# Mutating a helical minibinder against a sigma-70 region 4 protein

The surface covered by the binder was a mostly helical face of an RNA polymerase sigma-70 region 4 domain-containing protein from Actinomycetota. It offered a patch of valines and threonines, bordered by acidic side chains and several arginines. The binder was a 72-residue miniprotein with two helices.

Target sequence: MAEDAFLEALTVLETVLADNADRAKLIKRRIARLRASRAKGMLYTESVISEDGPLIVQLVTDSATELDTCGAEVRRTEAQALHDEGLTMAQIAERFGVTRQRVSTLLRQARA

Starting binder sequence: NSSEIASLRRNLGILRQLIRNLKERIRFAESSPKANSPRGKRRIRRLKGRLPHAIRLFIYIAERLRAAEAAQ

Structure prediction before any mutation:
Amino acid sequence: MAEDAFLEALTVLETVLADNADRAKLIKRRIARLRASRAKGMLYTESVISEDGPLIVQLVTDSATELDTCGAEVRRTEAQALHDEGLTMAQIAERFGVTRQRVSTLLRQARA
Amino acid sequence: NSSEIASLRRNLGILRQLIRNLKERIRFAESSPKANSPRGKRRIRRLKGRLPHAIRLFIYIAERLRAAEAAQ
């Protein structure tokens, strides 16, 4: 039997979380290097040029984007799973902290 | 069905972006002046070690998409 969409979205979420954890370590090392360079009087422009790799802001953006896109799929599939099991749109909306209209949109997106 | 196909396509897109980002981190780690240091080598091995799982999950979902599309 095929894995249901909610469980599959959660499997993908686990993969995204592991990726973000690794990237978080890289970001922390970049921050530490930036602090040390600044304490020695290095200009931020020199620090940016000397780094071999993406800027801190790009790393943060990549983590946020991966989590945001994966989280949207989790919300869509969770809403659909709860609705299939008998929760009304109003009950789902209360649990999600959103409007009923937003839940209707999630269910449409899950079907599309 | 169409909702299953849509969900599979969205998950493939998510994993494709993750794999692209991971490969980029690997490329930067390999091009670092410290790539051959003990810490650099450990980082590269750890990053490369995460890639097979992501690729296997991508392939699994892609195969399911292909089967679901063929069943329509």

All structures and outcomes here were computed, and none was confirmed by experiment. Each mutant was compared with the parent sequence, meaning the best design up to that point.

## 1. Q17M

Binder Q17, on the first helix, only grazed target E66. Methionine at this position outperformed the starting design in silico and was carried forward.

M17 lay against target T65, E66 and T69, and elsewhere binder S32 met target D52. A flexible, nonpolar side chain probably suited the threonine methyl groups and the aliphatic stem of the glutamate better than an amide did.

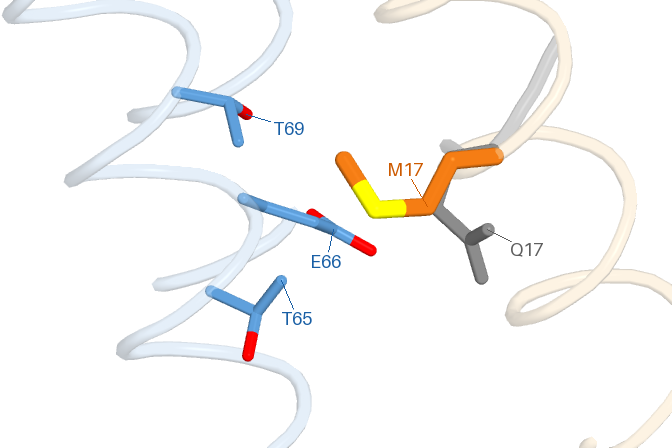
Q17M beside target T65, E66 and T69, with the old side chain in gray, the new one in orange and target residues in blue. Dashes in these pictures mark polar contacts in a single prediction; only those that persist from model to model count as bonds in the text.

## 2. S7G + I14L + K34N + L57F

On the binder's first helix, S7 hydrogen-bonded to target E73, and I14 nestled against target V12, T69 and C70. Binder K34 was a loop residue without a regular partner, while L57, on the second helix, covered target T11 and V12.

The combination brought a large predicted loss, and the complex could not be modelled reliably. Reshaping the nonpolar contacts around V12 or putting glycine in a helix could have done the damage, but no single mutation could be blamed.

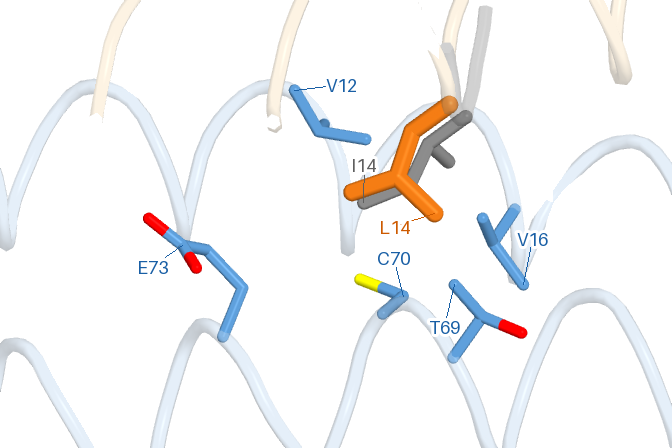
I14L with target V12, V16, T69, C70 and E73.

## 3. I14D + F28I

Binder I14 occupied the patch formed by target V12, T69 and C70, and binder F28 rested on the target's G53–P54 loop. This mutant was expected to be a far weaker binder.

No trustworthy binding geometry emerged. Burying a carboxylate against a largely nonpolar surface is costly, which made I14D the likelier culprit, although it was not tested alone.

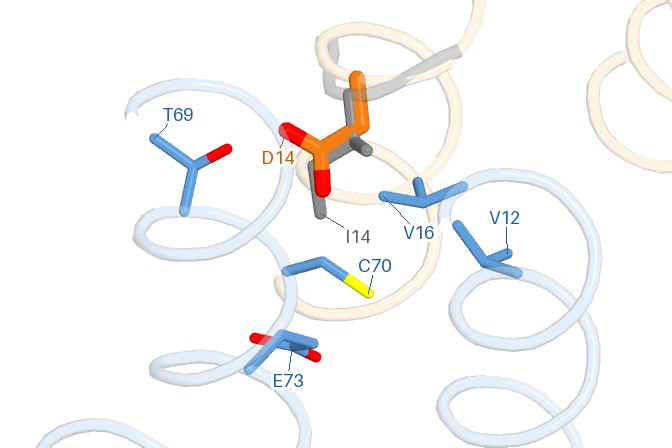
I14D laid onto the parent's pose, with target V12, V16, T69, C70 and E73.

## 4. S3E + L8R

Near the binder's N-terminus, S3 leaned on target R111 and L8 just brushed target E8. Together the mutations gave a predicted gain, and both entered the parent sequence.

Binder R8 formed a salt bridge with target E8, while binder I61 lost its contact with that residue. Binder E3 touched target Q80 and A110, though it also approached the like-charged D84. Trading a marginal leucine contact for an ion pair was a plausible source of the gain, but the two contributions were not separated.

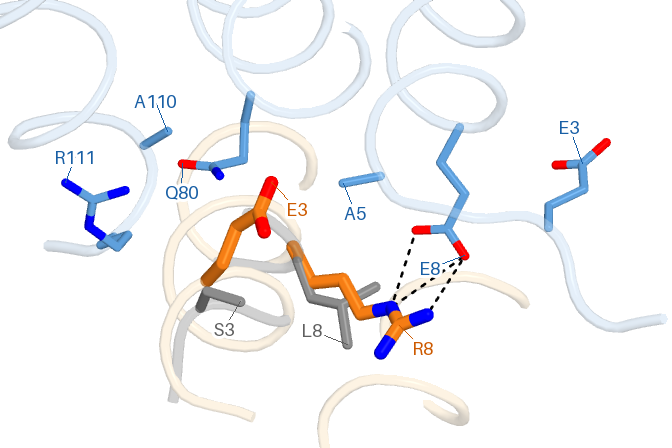
S3E + L8R with target E3, A5, E8, Q80, A110 and R111.

## 5. E3D + F28Y

Binder E3 sat against target Q80 and A110, near D84, and binder F28 lay over target G53 and P54. The mutant performed about as well as the parent in silico and was not kept.

The shorter D3 scarcely reached target Q80, whereas Y28 preserved the loop contacts. Binder R50 shifted its salt bridge from target D19 to D22, perhaps an even trade.

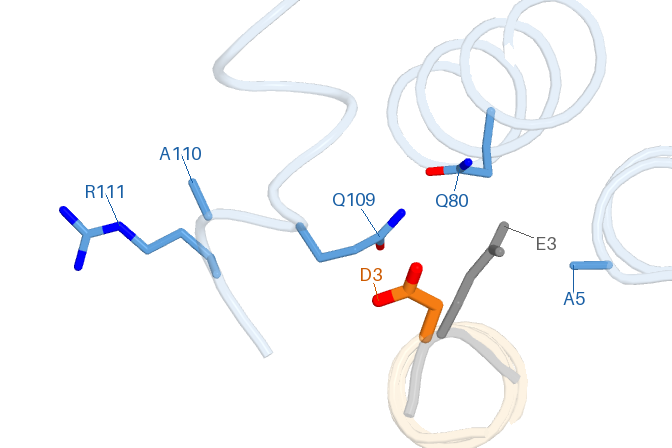
E3D with target A5, Q80, Q109, A110 and R111.

## 6. R10D

Binder R10, on the first helix, lay across target E73 and R76, forming a salt bridge with the glutamate despite the nearby positive charge. Reversing its charge was expected to reduce affinity sharply.

D10 did pair with target R76, but it also placed a negative charge beside E73. The two possible salt bridges were evidently unequal, and the site seemed to need a long, basic side chain that could engage E73.

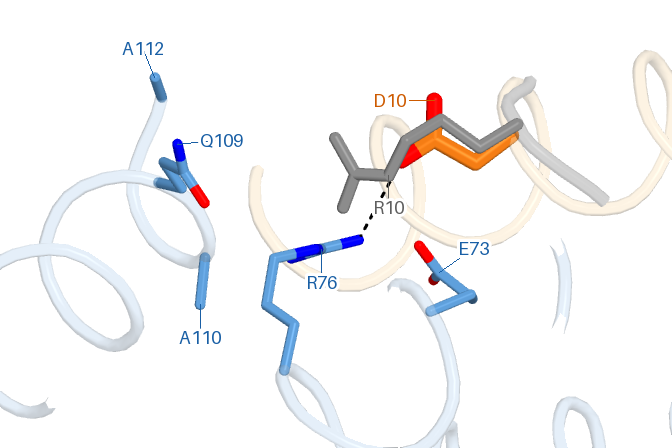
R10D with target E73, R76, Q109, A110 and A112.

## 7. R64K

From the second helix, binder R64 made a salt bridge with target E8 and a hydrogen bond to the backbone of target E3. Lysine left predicted affinity essentially unchanged, so arginine stayed.

K64 held on to neither partner. Those interactions appeared dispensable, possibly because binder R8 already paired with target E8.

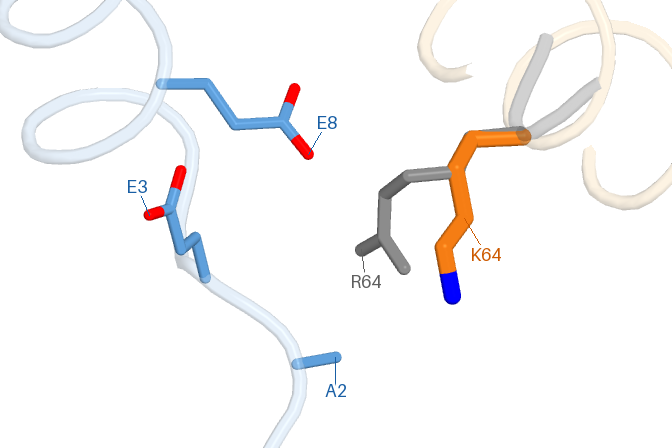
R64K with target A2, E3 and E8.

## 8. E63G

Binder E63, also on the second helix, had no lasting contact with the target. The mutant showed neither a predicted gain nor a loss and was set aside.

G63 was equally uninvolved, although neighboring R64 lost its hydrogen bond to the backbone of target E3. Glycine tends to destabilize helices, but no such cost was apparent in this comparison.

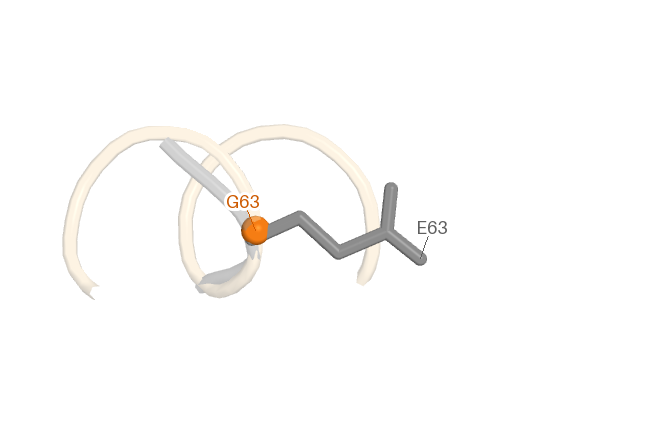
E63G, with no target residue near enough to draw.

## 9. E3R

Besides touching target Q80 and A110, binder E3 sat close to the negative charge of target D84. With arginine there, the design was expected to bind about as strongly as before, and the parent was retained.

R3 formed a salt bridge with target D84 and contacted Q80 and R111, while binder R50 lost its bridge to target D19. Turning an apparent repulsion into an attraction bought nothing overall, perhaps because charges at this edge were well screened by water.

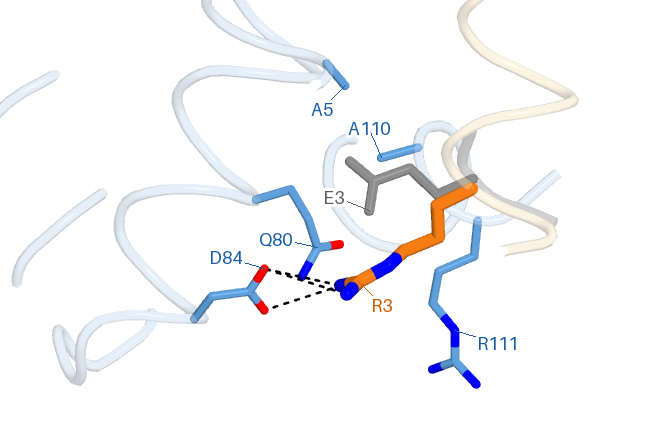
E3R with target A5, Q80, D84, A110 and R111.

## 10. F28L

The ring of binder F28 rested on target G53 and P54. Leucine matched it in silico and was not adopted.

L28 kept the same loop contacts, suggesting that aromaticity was unnecessary. Smaller shifts elsewhere, including binder N21 drawing away from target D62, had no evident net effect.

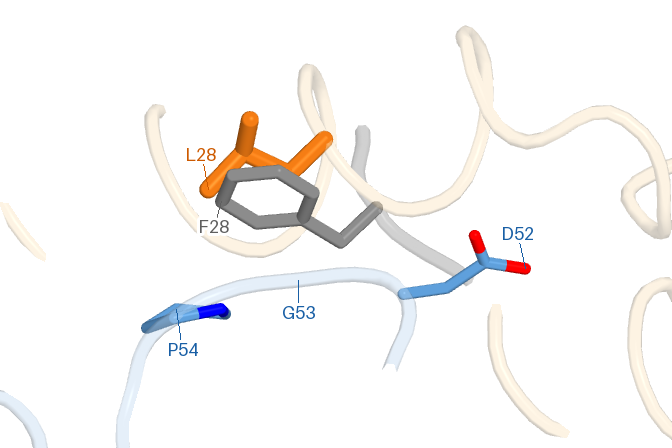
F28L with target D52, G53 and P54.

## 11. E4M + E24R + F28A + R46Q

On the binder's first helix, E4 had no regular partner, E24 sat near the like-charged target D62, and F28 covered target G53 and P54. Binder R46, on the second helix, only skimmed target D22. This set was expected to enhance affinity and became the new parent sequence.

M4 settled against target E3, D4 and A5, and R24 formed a salt bridge with target D62. A28 kept only a light touch on the loop, and Q46 stayed clear of the target. Binder R8 now also paired with target E3, R64 switched from target E8 to E3, and R50 moved from target D19 to D22. The added methionine contact and the charge reversal opposite D62 were both reasonable explanations, but neither was isolated.

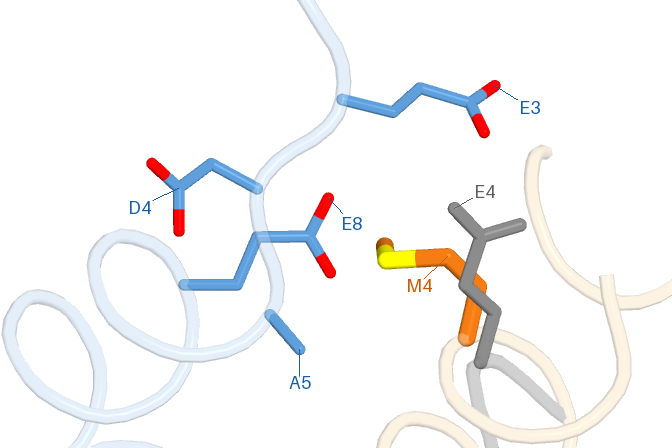
E4M with target E3, D4, A5 and E8.

## 12. S2K + R16E

Binder S2 hydrogen-bonded to the backbone of target R111, whereas binder R16 did not engage the target. Predicted affinity held level, and neither mutation was kept.

K2 made only glancing contact with R111, and E16 remained free. The hydrogen bond between the two chain ends probably contributed little.

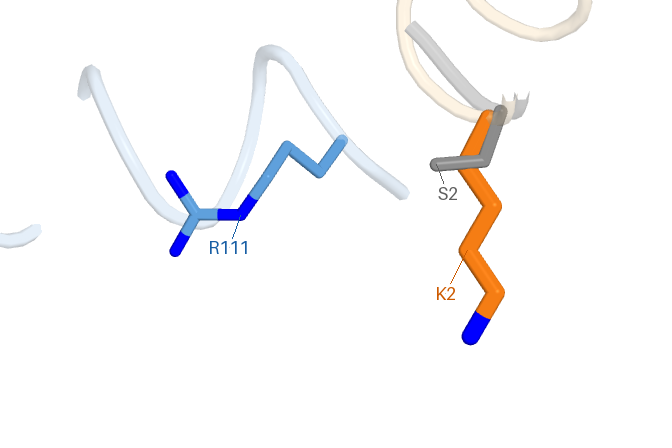
S2K with target R111.

## 13. K23R

Binder K23 lay on the first helix without a consistent target partner. Arginine made no appreciable difference in silico, and lysine remained.

R23 found no partner either, as was reasonable for a charge-preserving exchange outside the interface.

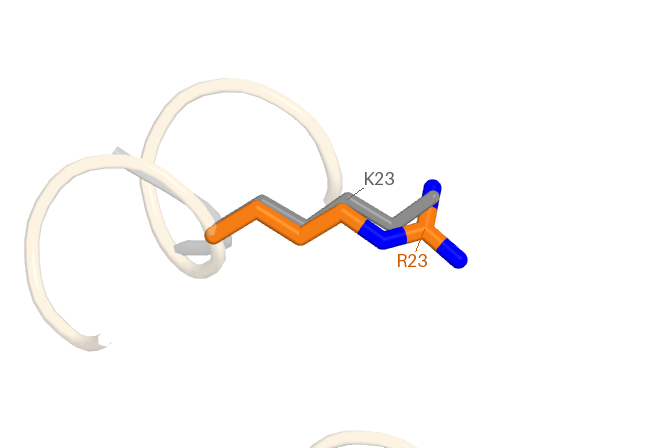
K23R, with no target residue within drawing range.

## 14. L22I

Binder L22 was in marginal contact with target D19. The isoleucine mutant was expected to be neither a stronger nor a weaker binder, so the parent stood.

I22 fitted more closely against D19, but binder L18 lost contact with target E66 and binder R50 sat less snugly on target D22. These small changes may have cancelled out.

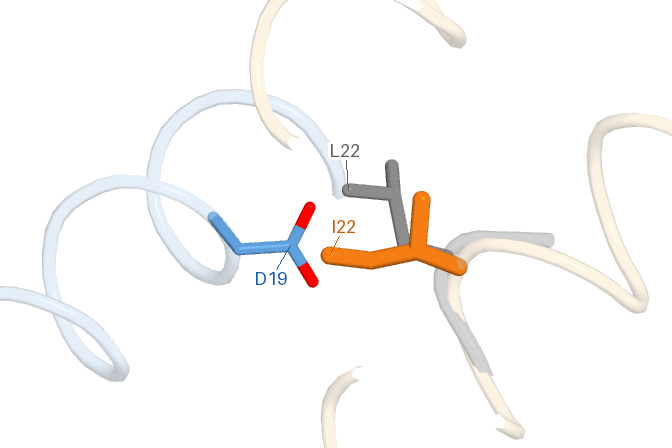
L22I with target D19.

## 15. E3T + R25L + H53T + R64H

Binder E3 touched target A5 and Q80, near D84, and binder R25 formed a salt bridge with target D19 while lying against R23. On the binder's second helix, H53 hydrogen-bonded to target T15 and R64 paired with target E3. The mutant underperformed the parent in silico.

L25 contacted target P54 instead, T3 only brushed the surface, and T53 and H64 disengaged. Since positions 3 and 64 had tolerated earlier substitutions, losing the D19 bridge or the T15 hydrogen bond seemed the likelier cause, though this remained an inference.

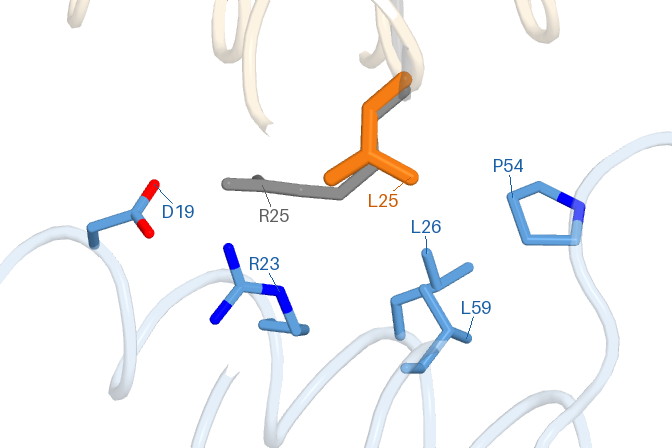
R25L with target D19, R23, L26, P54 and L59.

## 16. R10L + S32E

In this parent, binder R10 bridged to target E73, lay along R76 and hydrogen-bonded to the backbone of Q109. Binder S32, in the loop, lightly touched target D52. The outcome was a predicted loss.

L10 still met E73 but could make neither polar interaction, and E32 only grazed target R33. The binder's N-terminal end also loosened, with S2, E3 and A6 giving up contacts to target R111, A5 and A112, respectively. Removing the arginine probably explained the loss, in line with R10D, although S32E could have contributed.

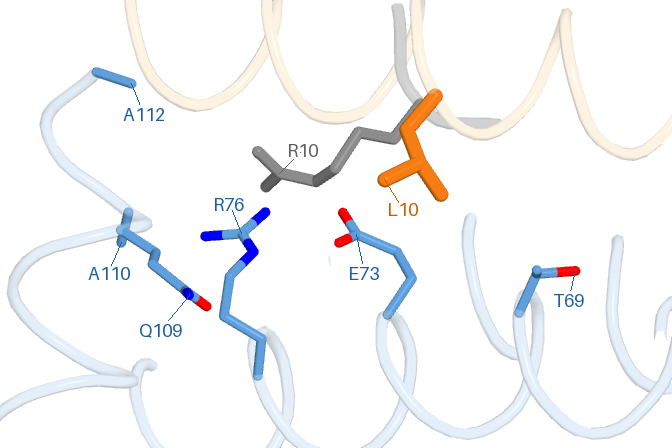
R10L with target T69, E73, R76, Q109, A110 and A112.

## 17. R10S + N11S

Binder R10 linked target E73, R76 and Q109, and its neighbor N11 rested against target V12. The double mutant was expected to be a much weaker binder.

S10 hydrogen-bonded to E73 but supplied no positive charge, and S11 hardly reached V12. A hydrogen bond seemed a poor substitute for the arginine's reach and charge, and thinner coverage of V12 may have added to the loss.

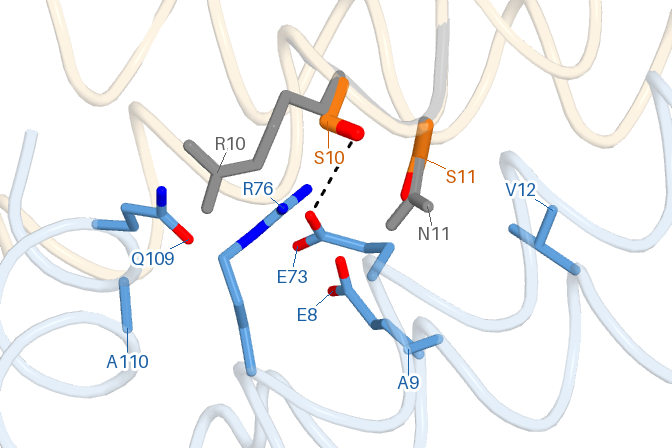
R10S + N11S with target E8, A9, V12, E73, R76, Q109 and A110.

## What this target wants from a binder

The best design was mutant 11, which carried S3E + E4M + L8R + Q17M + E24R + F28A + R46Q. It far outperformed the starting design in silico, with a confidently modelled interface.

Final binder sequence: NSEMIASRRRNLGILRMLIRNLKRRIRAAESSPKANSPRGKRRIRQLKGRLPHAIRLFIYIAERLRAAEAAQ

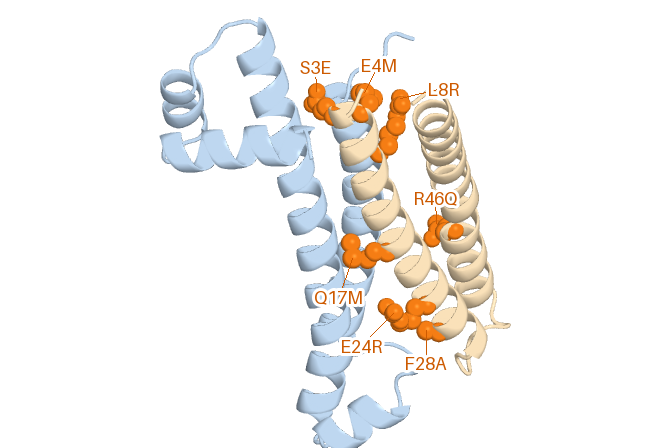
The final complex, with the target in pale blue, the binder in pale orange and side chains that differ from the start as orange spheres.

The predictions favored a nonpolar center, with binder I14, L15, L18 and L57 covering the surface around target V12 and V16, and N11 alongside. Methionine at binder position 17 extended that coverage toward target T65 and E66 and was the only mutation to give a predicted gain by itself. The other central residues were supported by their contacts or by combined mutations only.

Around this center, the predictions favored basic side chains opposite the target's acids. The clearest case was binder R10 against target E73, since every mutant that replaced it underperformed. With less direct evidence, they also supported binder R8 against target E3 and E8, R24 against D62 and R25 against D19, along with M4 at the target's N-terminus and H53 at target T15. Binder positions 2, 3, 16, 22, 23, 28, 63 and 64 each accepted at least one substitution with little predicted effect.

The predictions argued against acidic, small or purely nonpolar residues at binder position 10 and, more tentatively, against burying a charge at position 14 or removing several polar contacts at once. They also gave no reason to count on every added salt bridge: the one to target D84, at the edge of the site, brought no predicted gain.